Mutations in an antibody Fv designed against ribonuclease P protein component 1

The target is ribonuclease P protein component 1 from an unclassified Candidatus Heimdallarchaeota archaeon, possibly one domain of it.

Target sequence: MSRENSTKRKSRVWRILSSSLVGLEIEVIQSSSEDLVGVKGVIEEETSNLLGVLTKKKILWIPKLNQVFKIKITDGTTILVEGYLIKGTPETRVRKKIPNW

Starting Fv, numbered sequentially along each chain: VH: QVQLVQSGAEVKKPGSSVKVSCKASGGSLSNSFISWVRQAPGQGLEWMGWINPEYDTYNYAQKFQGRVIITADESSNTAYMELNSLKSEDTAVYYCAKGEPYYDSSSGLYRYTGFAIWGQGTMVTVSS VL: DIVLTQTPLSLPVSLGDQASISCRSSQSVQSFFGSNNLHWYLQKPGQSPKLLIYKVSNLHSGVPDRFSGSGSGTDFTLKISRVEAEDLGVYFCSQVGLQLRTTFGAGTKLELK

Predicted complex (target, then binder):
């Protein structure tokens, strides 16, 4: 894949992640709190520091920090995201430059 | 202490399926990850996948994706591993295993050991 | 997948010897949060594997203090200060990565000369 296509893809992914995360599928794949690994569902709500994840059983409130997430974005692809990258609200995230990830 | 007791040995023909059970006693399966690990005769250990009954989630090793189904029945406190389209290379002892949770006071977090608790193993023989 | 390479594959000893077993990973096993989820097991003939050491250096309950573990990143070692007959068998290292995906080393057989 050319360097130009890779840059365009990173920009598109960041536009999605800097917008509201509500409606995206997410899974905790690594955590400082190991009991959180395997939490999976659709993001129903988002605060600056938490994700409300609708699982098959109930909504679980998951800290954004100290997690590694697997997120299915709107084009159907799955990406790995460290939780610090999605801290804050969509409004604050959209003002940031594209992270080095 | 939780104990894991597995179903008995099985002899299968190529192309068939096997379903091995793993019943927990002395504790609930719902509070842990249950893994399946196999060992061919004279060979090493091979991880197949896990289930977490609390979150109703699972993960499979790529080698077994499409052939393995790992499930749990919380009402009977039993996990299952089903392996389809059996080949002679699938002849092995199949183990269920789980870690133990512990509280790490230095971090304030709950963590898991490695596989501290193992079933006795189930020999599955696939005749060629 | 992370590949774990154990050396040696066979380790002949006399009782009372020191023993050292190496486990090297194809890439760092360190989590995003700094922990190394590397574990050691002993399997005696006809038995299920038994956890000896978890997270590099923590002895599991009931494991004698003649066992120790060390290392970080890609290079890990299990040591036995004075081998006893009950220590004979096959030793496996394992690592646990993202999504709790696990791999094992091929094993090291500790046996009498």
């Amino acid at each position: 894949m050319s360097r130009e296509n890779s840059t365009k893809r990173k920009s598109r992914v960041w536009r999605i992640l800097s917008s509201s995360l509500v409606g995206l599928e997410i899974e905790v794949i690594q955590s400082s709190s190991e009991d959180l690994v395997g939490v999976k569902g659709v993001i129903e709500e988002e605060t600056s520091n938490l994700l409300g994840v609708l699982t098959k059983k109930k909504i679980l409130w998951i800290p954004k920090l100290n997690q590694v997430f697997k997120i299915k974005i709107t084009d159907g692809t799955t990406i790995l995201v460290e939780g610090y990258l999605i801290k804050g609200t969509p409004e604050t995230r959209v003002r940031k430059k594209i992270p080095n990830w | 202490q939780v104990q894991l007791v597995q179903s008995g040995a099985e002899v299968k023909k190529p192309g068939s399926s096997v379903k091995v059970s793993c019943k927990a006693s002395g504790g609930s399966l719902s509070n842990s990850f249950i893994s399946w690990v196999r060992q061919a005769p004279g060979q090493g250990l091979e991880w197949m996948g896990w289930i977490n009954p609390e979150y109703d989630t699972y993960n499979y090793a790529q080698k077994f994706q499409g052939r393995v189904i790992i499930t749990a029945d919380e009402s009977s406190n039993t996990a299952y591993m089903e392996l389809n389209s059996l080949k002679s290379e699938d002849t092995a002892v199949y183990y269920c295993a789980k870690g133990e949770p512990y509280y790490d006071s230095s971090s304030g977090l709950y963590r898991y050991t490695g596989f501290a608790i193992w079933g006795q193993g189930t020999m599955v023989t696939v005749s060629s | 997948d992370i590949v774990l390479t154990q050396t040696p594959l066979s380790l002949p000893v006399s009782l009372g010897d020191q023993a050292s077993i190496s486990c090297r990973s194809s890439q760092s096993v360190q989590s995003f949060f700094g922990s190394n989820n590397l574990h050691w097991y002993l399997q005696k003939p006809g038995q299920s594997p038994k956890l000896l050491i978890y997270k590099v250096s923590n002895l599991h309950s009931g494991v004698p203090d003649r066992f120790s573990g060390s290392g970080s990143g890609t290079d890990f070692t299990l040591k036995i200060s004075r081998v006893e007959a009950e220590d004979l068998g096959v030793y496996f290292c394992s690592q646990v990565g993202l999504q709790l995906r696990t791999t094992f080393g091929a094993g090291t057989k500790l046996e009498l000369k």

All structures and binding outcomes described here come from computation, and none has been measured.

The first candidate, heavy-chain Y55→F + light-chain K55→S, is predicted to bind much more weakly than the starting design. In CDR-H2, Y55 hydrogen-bonds to the backbone of target D35 and lies against G38, V39 and L60, while K55 in CDR-L2 forms a salt bridge with target E34. The mutations remove a hydroxyl and a charge together. No reliable bound structure emerges to show which matters more, and the parent sequence stays.

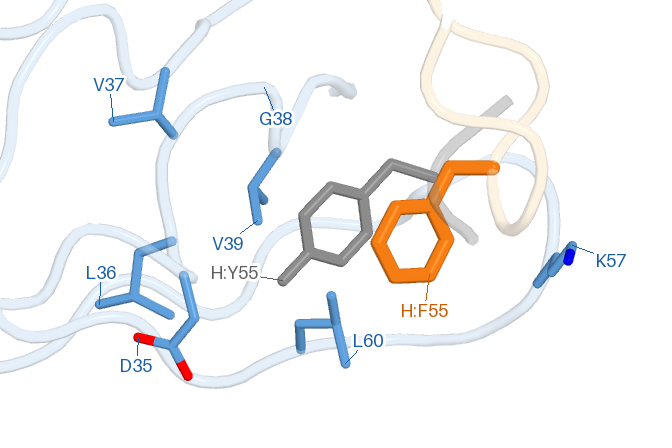
Heavy-chain Y55→F overlaid on the parent's pose near target D35, G38, V39 and L60, with the old side chain gray, the new one orange and target residues blue. The close-ups each come from a single predicted structure, whose polar contacts are dashed; the text follows the consensus of the predictions, so the two can differ.

Heavy-chain D56→W + light-chain S31→N is predicted to destabilize the complex severely. D56 in CDR-H2 pairs with the charge of target K56, whereas S31 in CDR-L1 only grazes target Q30. Replacing a small acid with a bulky indole may be costly, but the candidate cannot be placed with confidence and is dropped.

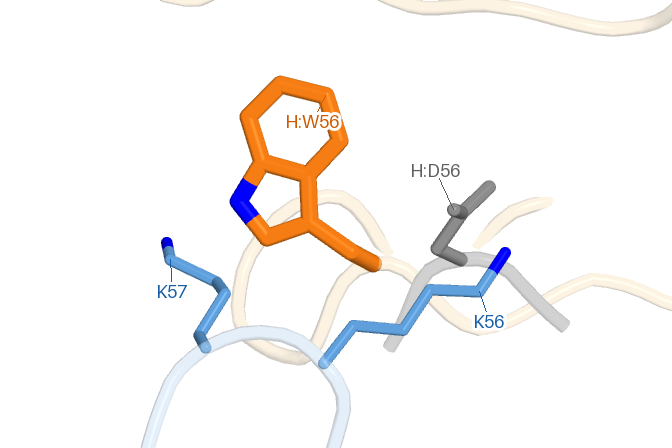
Heavy-chain D56→W beside target K56 and K57.

For heavy-chain Y55→F + L109→H, the predicted effect is positive. F55 keeps the ring contacts with target G38, V39 and L60 but gives up the bond to D35. In CDR-H3, H109 rests against target S32 and S33 as leucine did and adds a hydrogen bond to S33, although heavy-chain R111 loses its salt bridge to E34. A polar ring plausibly suits this serine loop, but the mutations are not tested separately. Both enter the parent sequence. Since Y55→F is tolerated here, suspicion for the first result shifts toward light-chain K55→S.

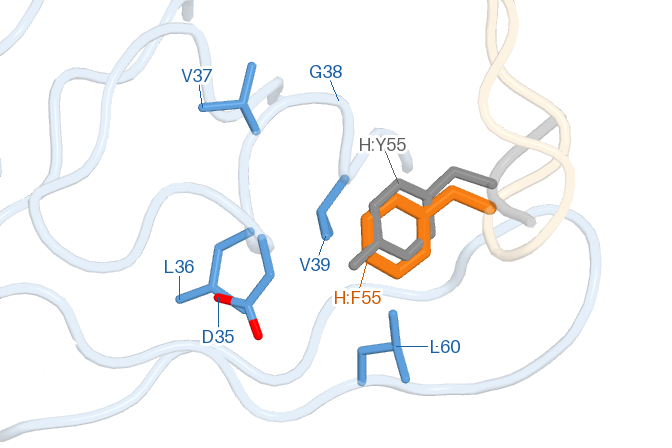
Heavy-chain Y55→F with target residues D35 to V39 and L60.

Light-chain F33→W + N37→S, both in CDR-L1, is predicted to weaken binding greatly. F33 sits against target Q30, S31, S32, N66, Q67 and V68, while N37 is at the fringe of target E34. Tryptophan may be too large for so well surrounded a site, though no dependable model confirms this. Neither mutation is kept.

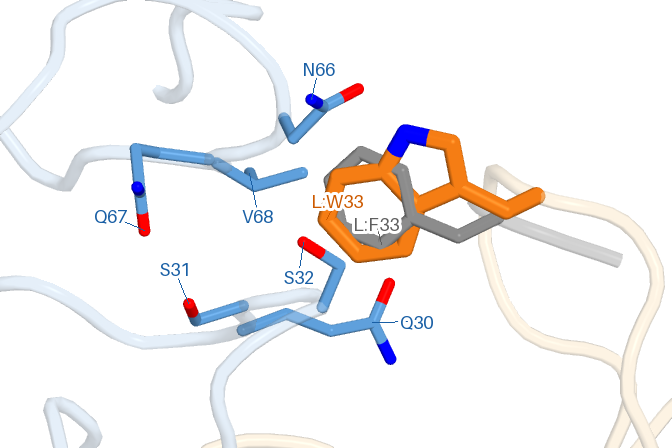
Light-chain F33→W among target Q30 to S32 and N66 to V68.

The next candidate, light-chain S31→D + L98→S, is predicted to bind far worse. L98 in CDR-L3 covers target strand residues I29 and Q30, and S31 only skims Q30. Serine would strip away nonpolar surface as aspartate introduces a charge nearby. With the binding mode unresolved, either could be responsible, and the parent sequence is retained.

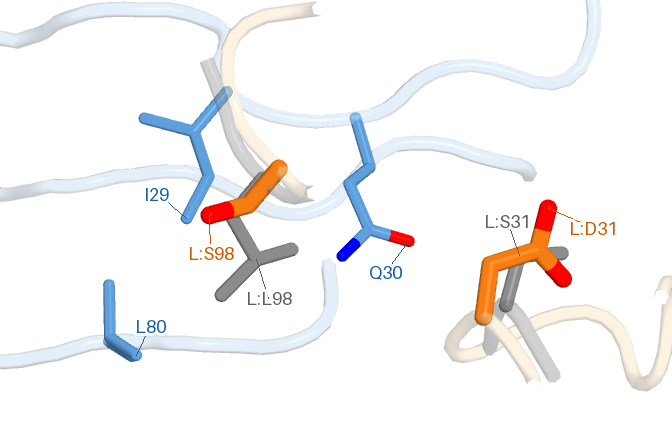
Light-chain L98→S and S31→D near target I29, Q30 and L80.

Light-chain S31→T + L100→I leaves predicted binding essentially unchanged. T31 makes fuller contact with target Q30 than serine does, and I100 in CDR-L3 meets target V37 just as leucine does. These conservative exchanges appear to be tolerated together, but they are not carried forward.

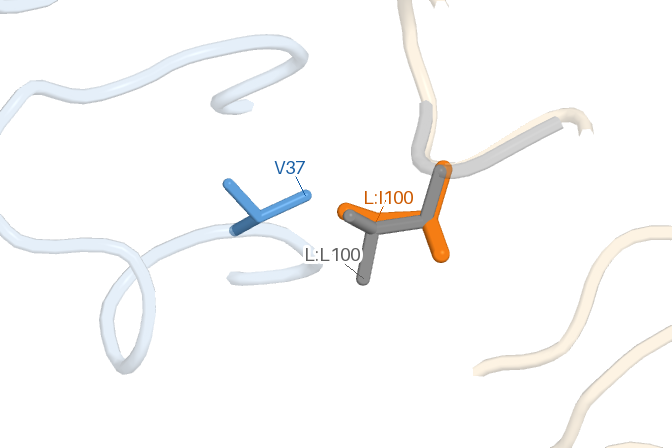
Light-chain L100→I next to target V37.

The single mutation light-chain Q99→S is predicted to stabilize the complex. In the parent sequence, this CDR-L3 glutamine hydrogen-bonds to target E27, touches I29 and forms a backbone-to-backbone hydrogen bond with I29. Serine preserves both interactions with I29 and loses the bond to E27. The contacts do not explain the gain, but they suggest that the long side chain is dispensable. S99 is adopted.

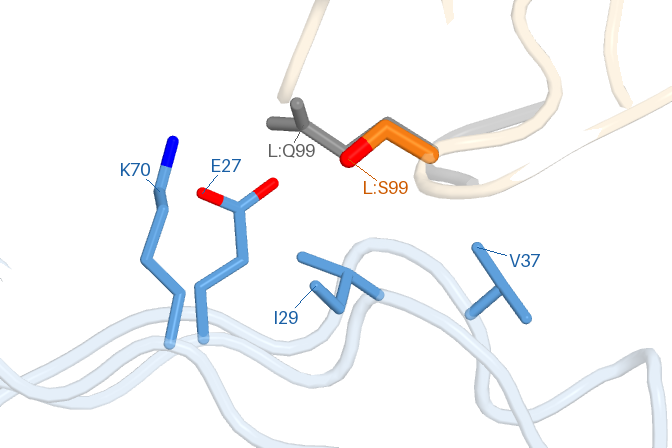
Light-chain Q99→S near target E27 and I29.

Light-chain L98→V has a strongly negative predicted effect, and no credible complex is obtained. Valine is still hydrophobic, but it is shorter and branches closer to the backbone, so it may fail to reach across target I29 and Q30. Being a lone mutation, it shows how sensitive this position is and suggests that L98→S could account for the earlier loss. Leucine stays.

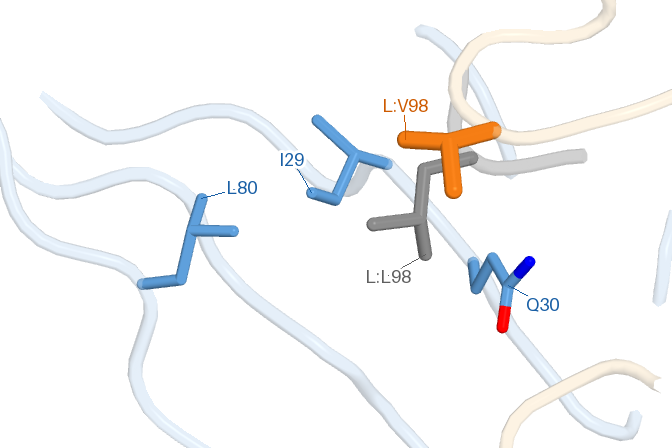
Light-chain L98→V facing target I29, Q30 and L80.

With heavy-chain Y110→K in CDR-H3, the Fv is predicted to bind more tightly. Lysine keeps the backbone-to-backbone hydrogen bond to target E34 and adds contact with D35. A positive side chain probably suits this acidic helical segment. Elsewhere, heavy-chain F55 reaches target L36, heavy-chain R111 bonds to the backbone of target S32, and light-chain F32 meets target L80. This candidate becomes the parent sequence.

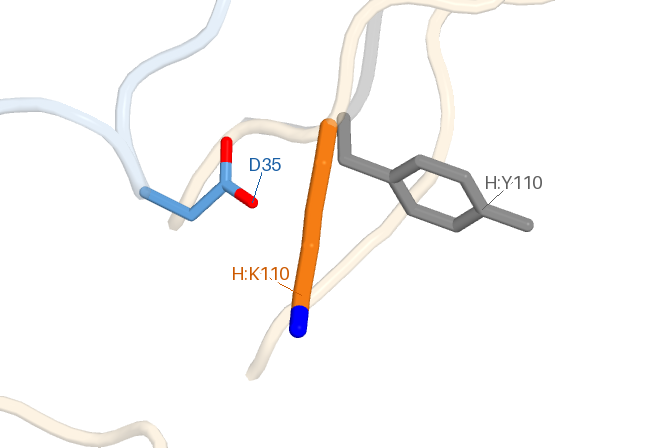
Heavy-chain Y110→K beside target D35.

Heavy-chain E54→T + D56→K is predicted to weaken binding sharply. By this stage the two CDR-H2 acids are only loosely in touch with the target, E54 with K57 and D56 with K56 and K57. The mutations remove both negative charges and put a lysine beside the target's own, so repulsion is a reasonable explanation, although the candidate's placement is uncertain. It is discarded.

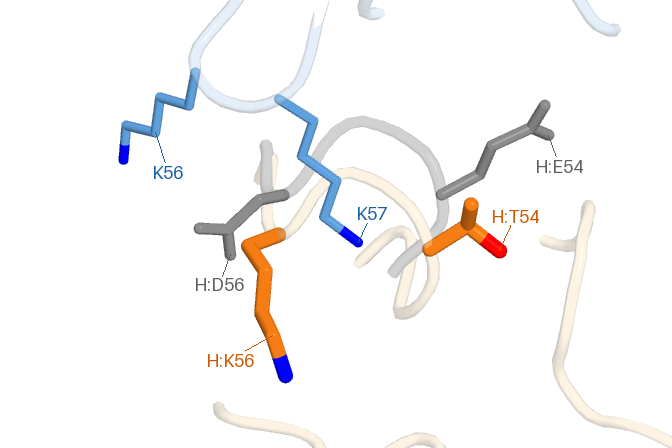
Heavy-chain D56→K and E54→T overlaid on the parent's pose near target K56 and K57.

Heavy-chain F55→Y + light-chain L98→K is predicted to bind much worse and yields no trustworthy structure. F55 lies against target L36, G38, V39 and L60, a site where the starting design already accommodates tyrosine. The likelier cause is therefore the charged lysine replacing leucine over target I29 and Q30, in line with the other losses at position 98. The parent sequence is unchanged.

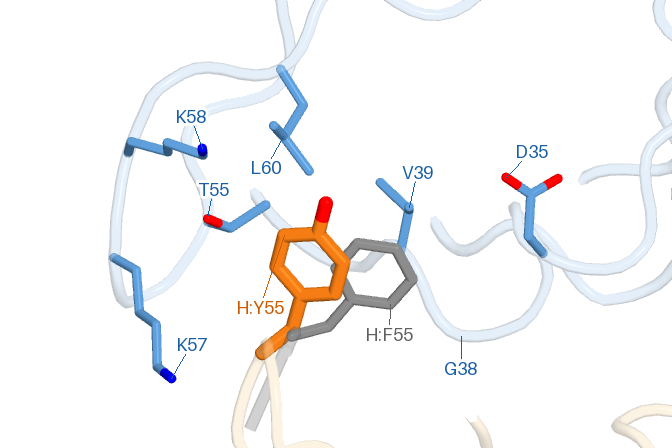
Heavy-chain F55→Y overlaid on the parent's pose near target D35, G38, V39 and L60.

For heavy-chain F33→Y + light-chain L98→Y, the predicted effect is negative. In CDR-H1, Y33 keeps the contact with target V37 and adds hydrogen bonds to the backbone of E34, D35 and V37. Y98 still covers target I29 and Q30 and extends to L80. However, light-chain F32 loses L80 and light-chain S99 no longer nestles against I29. The larger ring at 98 may disturb its neighbors, or the new bonds may not repay burial of a hydroxyl. Neither mutation is retained.

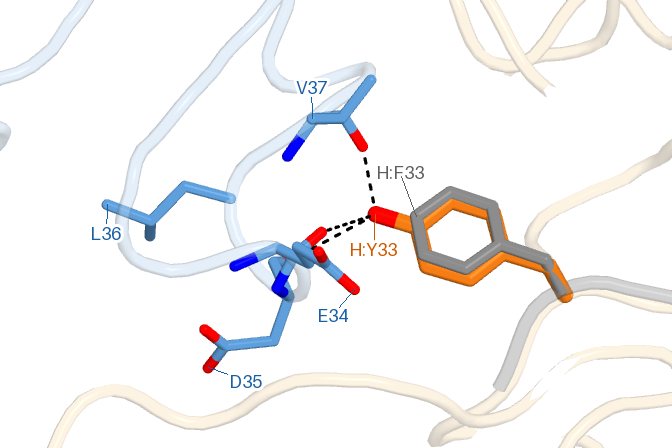
Heavy-chain F33→Y with target E34, D35, L36 and V37.

Heavy-chain Y112→I + light-chain G97→P is predicted to destabilize the complex greatly. Y112 in CDR-H3 bonds through its backbone to target E34 and leans against E34 and D35, while G97 in CDR-L3 is just within reach of target Q30. Proline and β-branched isoleucine both restrict the backbone and could distort their loops. No convincing bound model distinguishes these possibilities, and the candidate is set aside.

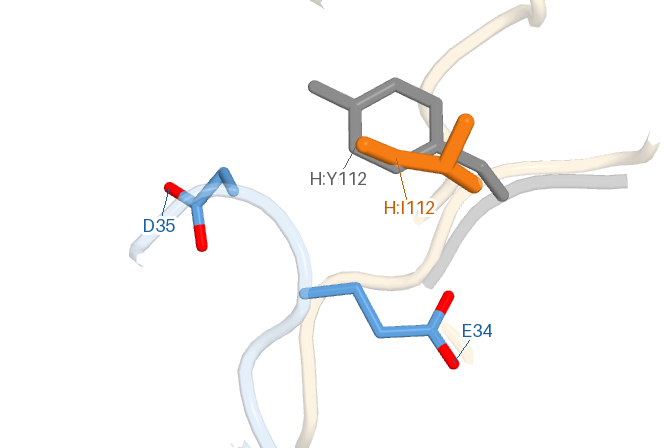
Heavy-chain Y112→I beside target E34 and D35.

Heavy-chain F55→Y + Y112→L is predicted to strengthen binding. The restored Y55 regains its hydrogen bond to the backbone of target D35 and touches D35, L36, G38, V39 and L60. L112 keeps the backbone bond and side-chain contact with target E34 but releases D35. Heavy-chain R111 recovers its salt bridge to E34, while light-chain F32 and S99 lose their packing against target L80 and I29, respectively. Position 112 evidently need not be aromatic, although the gain cannot be assigned to either mutation alone. Both join the parent sequence.

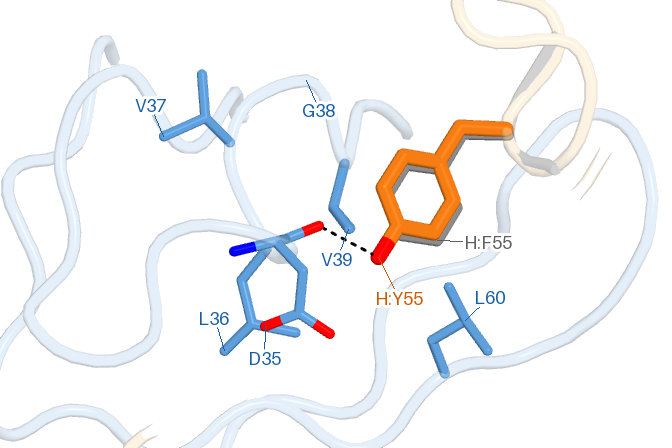
Heavy-chain F55→Y with target residues D35 to V39 and L60.

Heavy-chain F33→I + R111→T is predicted to bind far more weakly. I33 loses the ring's contact with target V37 and only brushes E34, and T111 offers E34 a hydrogen bond in place of a salt bridge and packing. CDR-H2 also rearranges. Heavy-chain W50 and N52 gain contacts with target V37 and D35, but P53, Y55 and D56 lose interactions with target K57, D35 and K56, respectively, and heavy-chain E54 comes close to the like charge of D35. The two mutations may together unsettle this side of the interface, and the parent sequence stands.

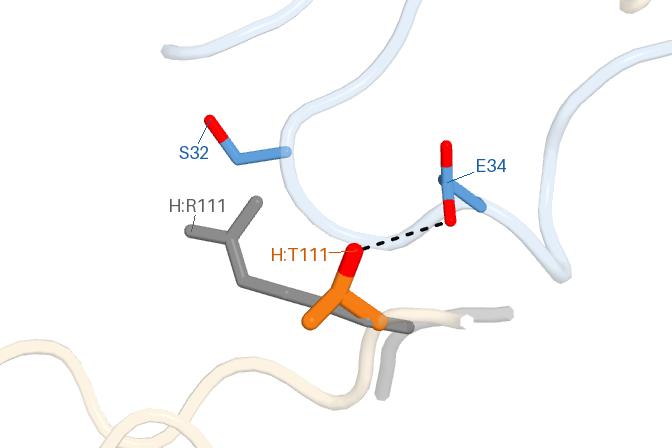
Heavy-chain R111→T near target S32 and E34.

The best design overall is thus the product of heavy-chain F55→Y + Y112→L. It differs from the start by heavy-chain L109→H + Y110→K + Y112→L and light-chain Q99→S, and it is predicted to bind far better, with a confidently modelled interface.

Final sequence: VH: QVQLVQSGAEVKKPGSSVKVSCKASGGSLSNSFISWVRQAPGQGLEWMGWINPEYDTYNYAQKFQGRVIITADESSNTAYMELNSLKSEDTAVYYCAKGEPYYDSSSGHKRLTGFAIWGQGTMVTVSS VL: DIVLTQTPLSLPVSLGDQASISCRSSQSVQSFFGSNNLHWYLQKPGQSPKLLIYKVSNLHSGVPDRFSGSGSGTDFTLKISRVEAEDLGVYFCSQVGLSLRTTFGAGTKLELK

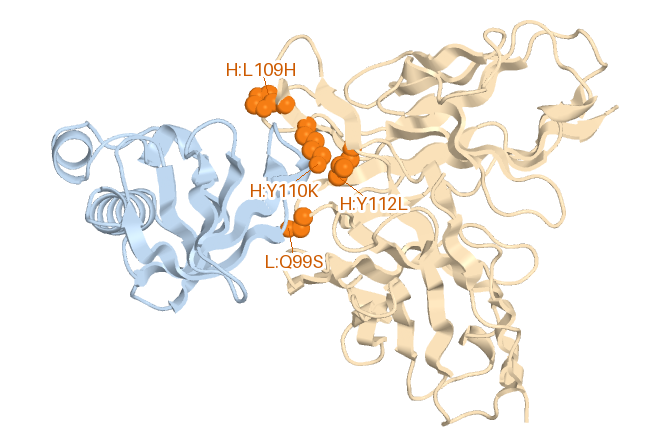
The final complex, with the target pale blue, the Fv pale orange and the side chains that differ from the start as orange spheres.

The predictions favor a binder that meets target E34 and D35 with positive charge: heavy-chain R111 and light-chain K55 pair with E34, and heavy-chain K110 pairs with D35 in the final model. Backbone hydrogen bonds from heavy-chain 110 and 112 also hold E34, and polar heavy-chain H109 suits the adjoining S32 and S33. Near target K56 and K57, the favored side chains are acidic, as at heavy-chain E54, D56 and framework E74.

Around these charges, the models favor closely fitted hydrophobic groups: tyrosine or phenylalanine at heavy-chain 55 against target G38, V39 and L60, heavy-chain F33 and light-chain L100 on V37, light-chain F32 on V68 and E82, and light-chain F33 between the Q30–S32 and N66–V68 segments. Light-chain 98 is best left as leucine over target I29 and Q30, and a small serine at 99 is enough to keep the backbone bond to I29.

The clearest change to avoid is shortening light-chain L98. On the less direct evidence of paired mutations, the predictions also disfavor removing the charges facing target E34, placing lysine or tryptophan opposite target K56, changing the phenylalanine at position 33 of either chain, and combining proline at light-chain 97 with isoleucine at heavy-chain 112.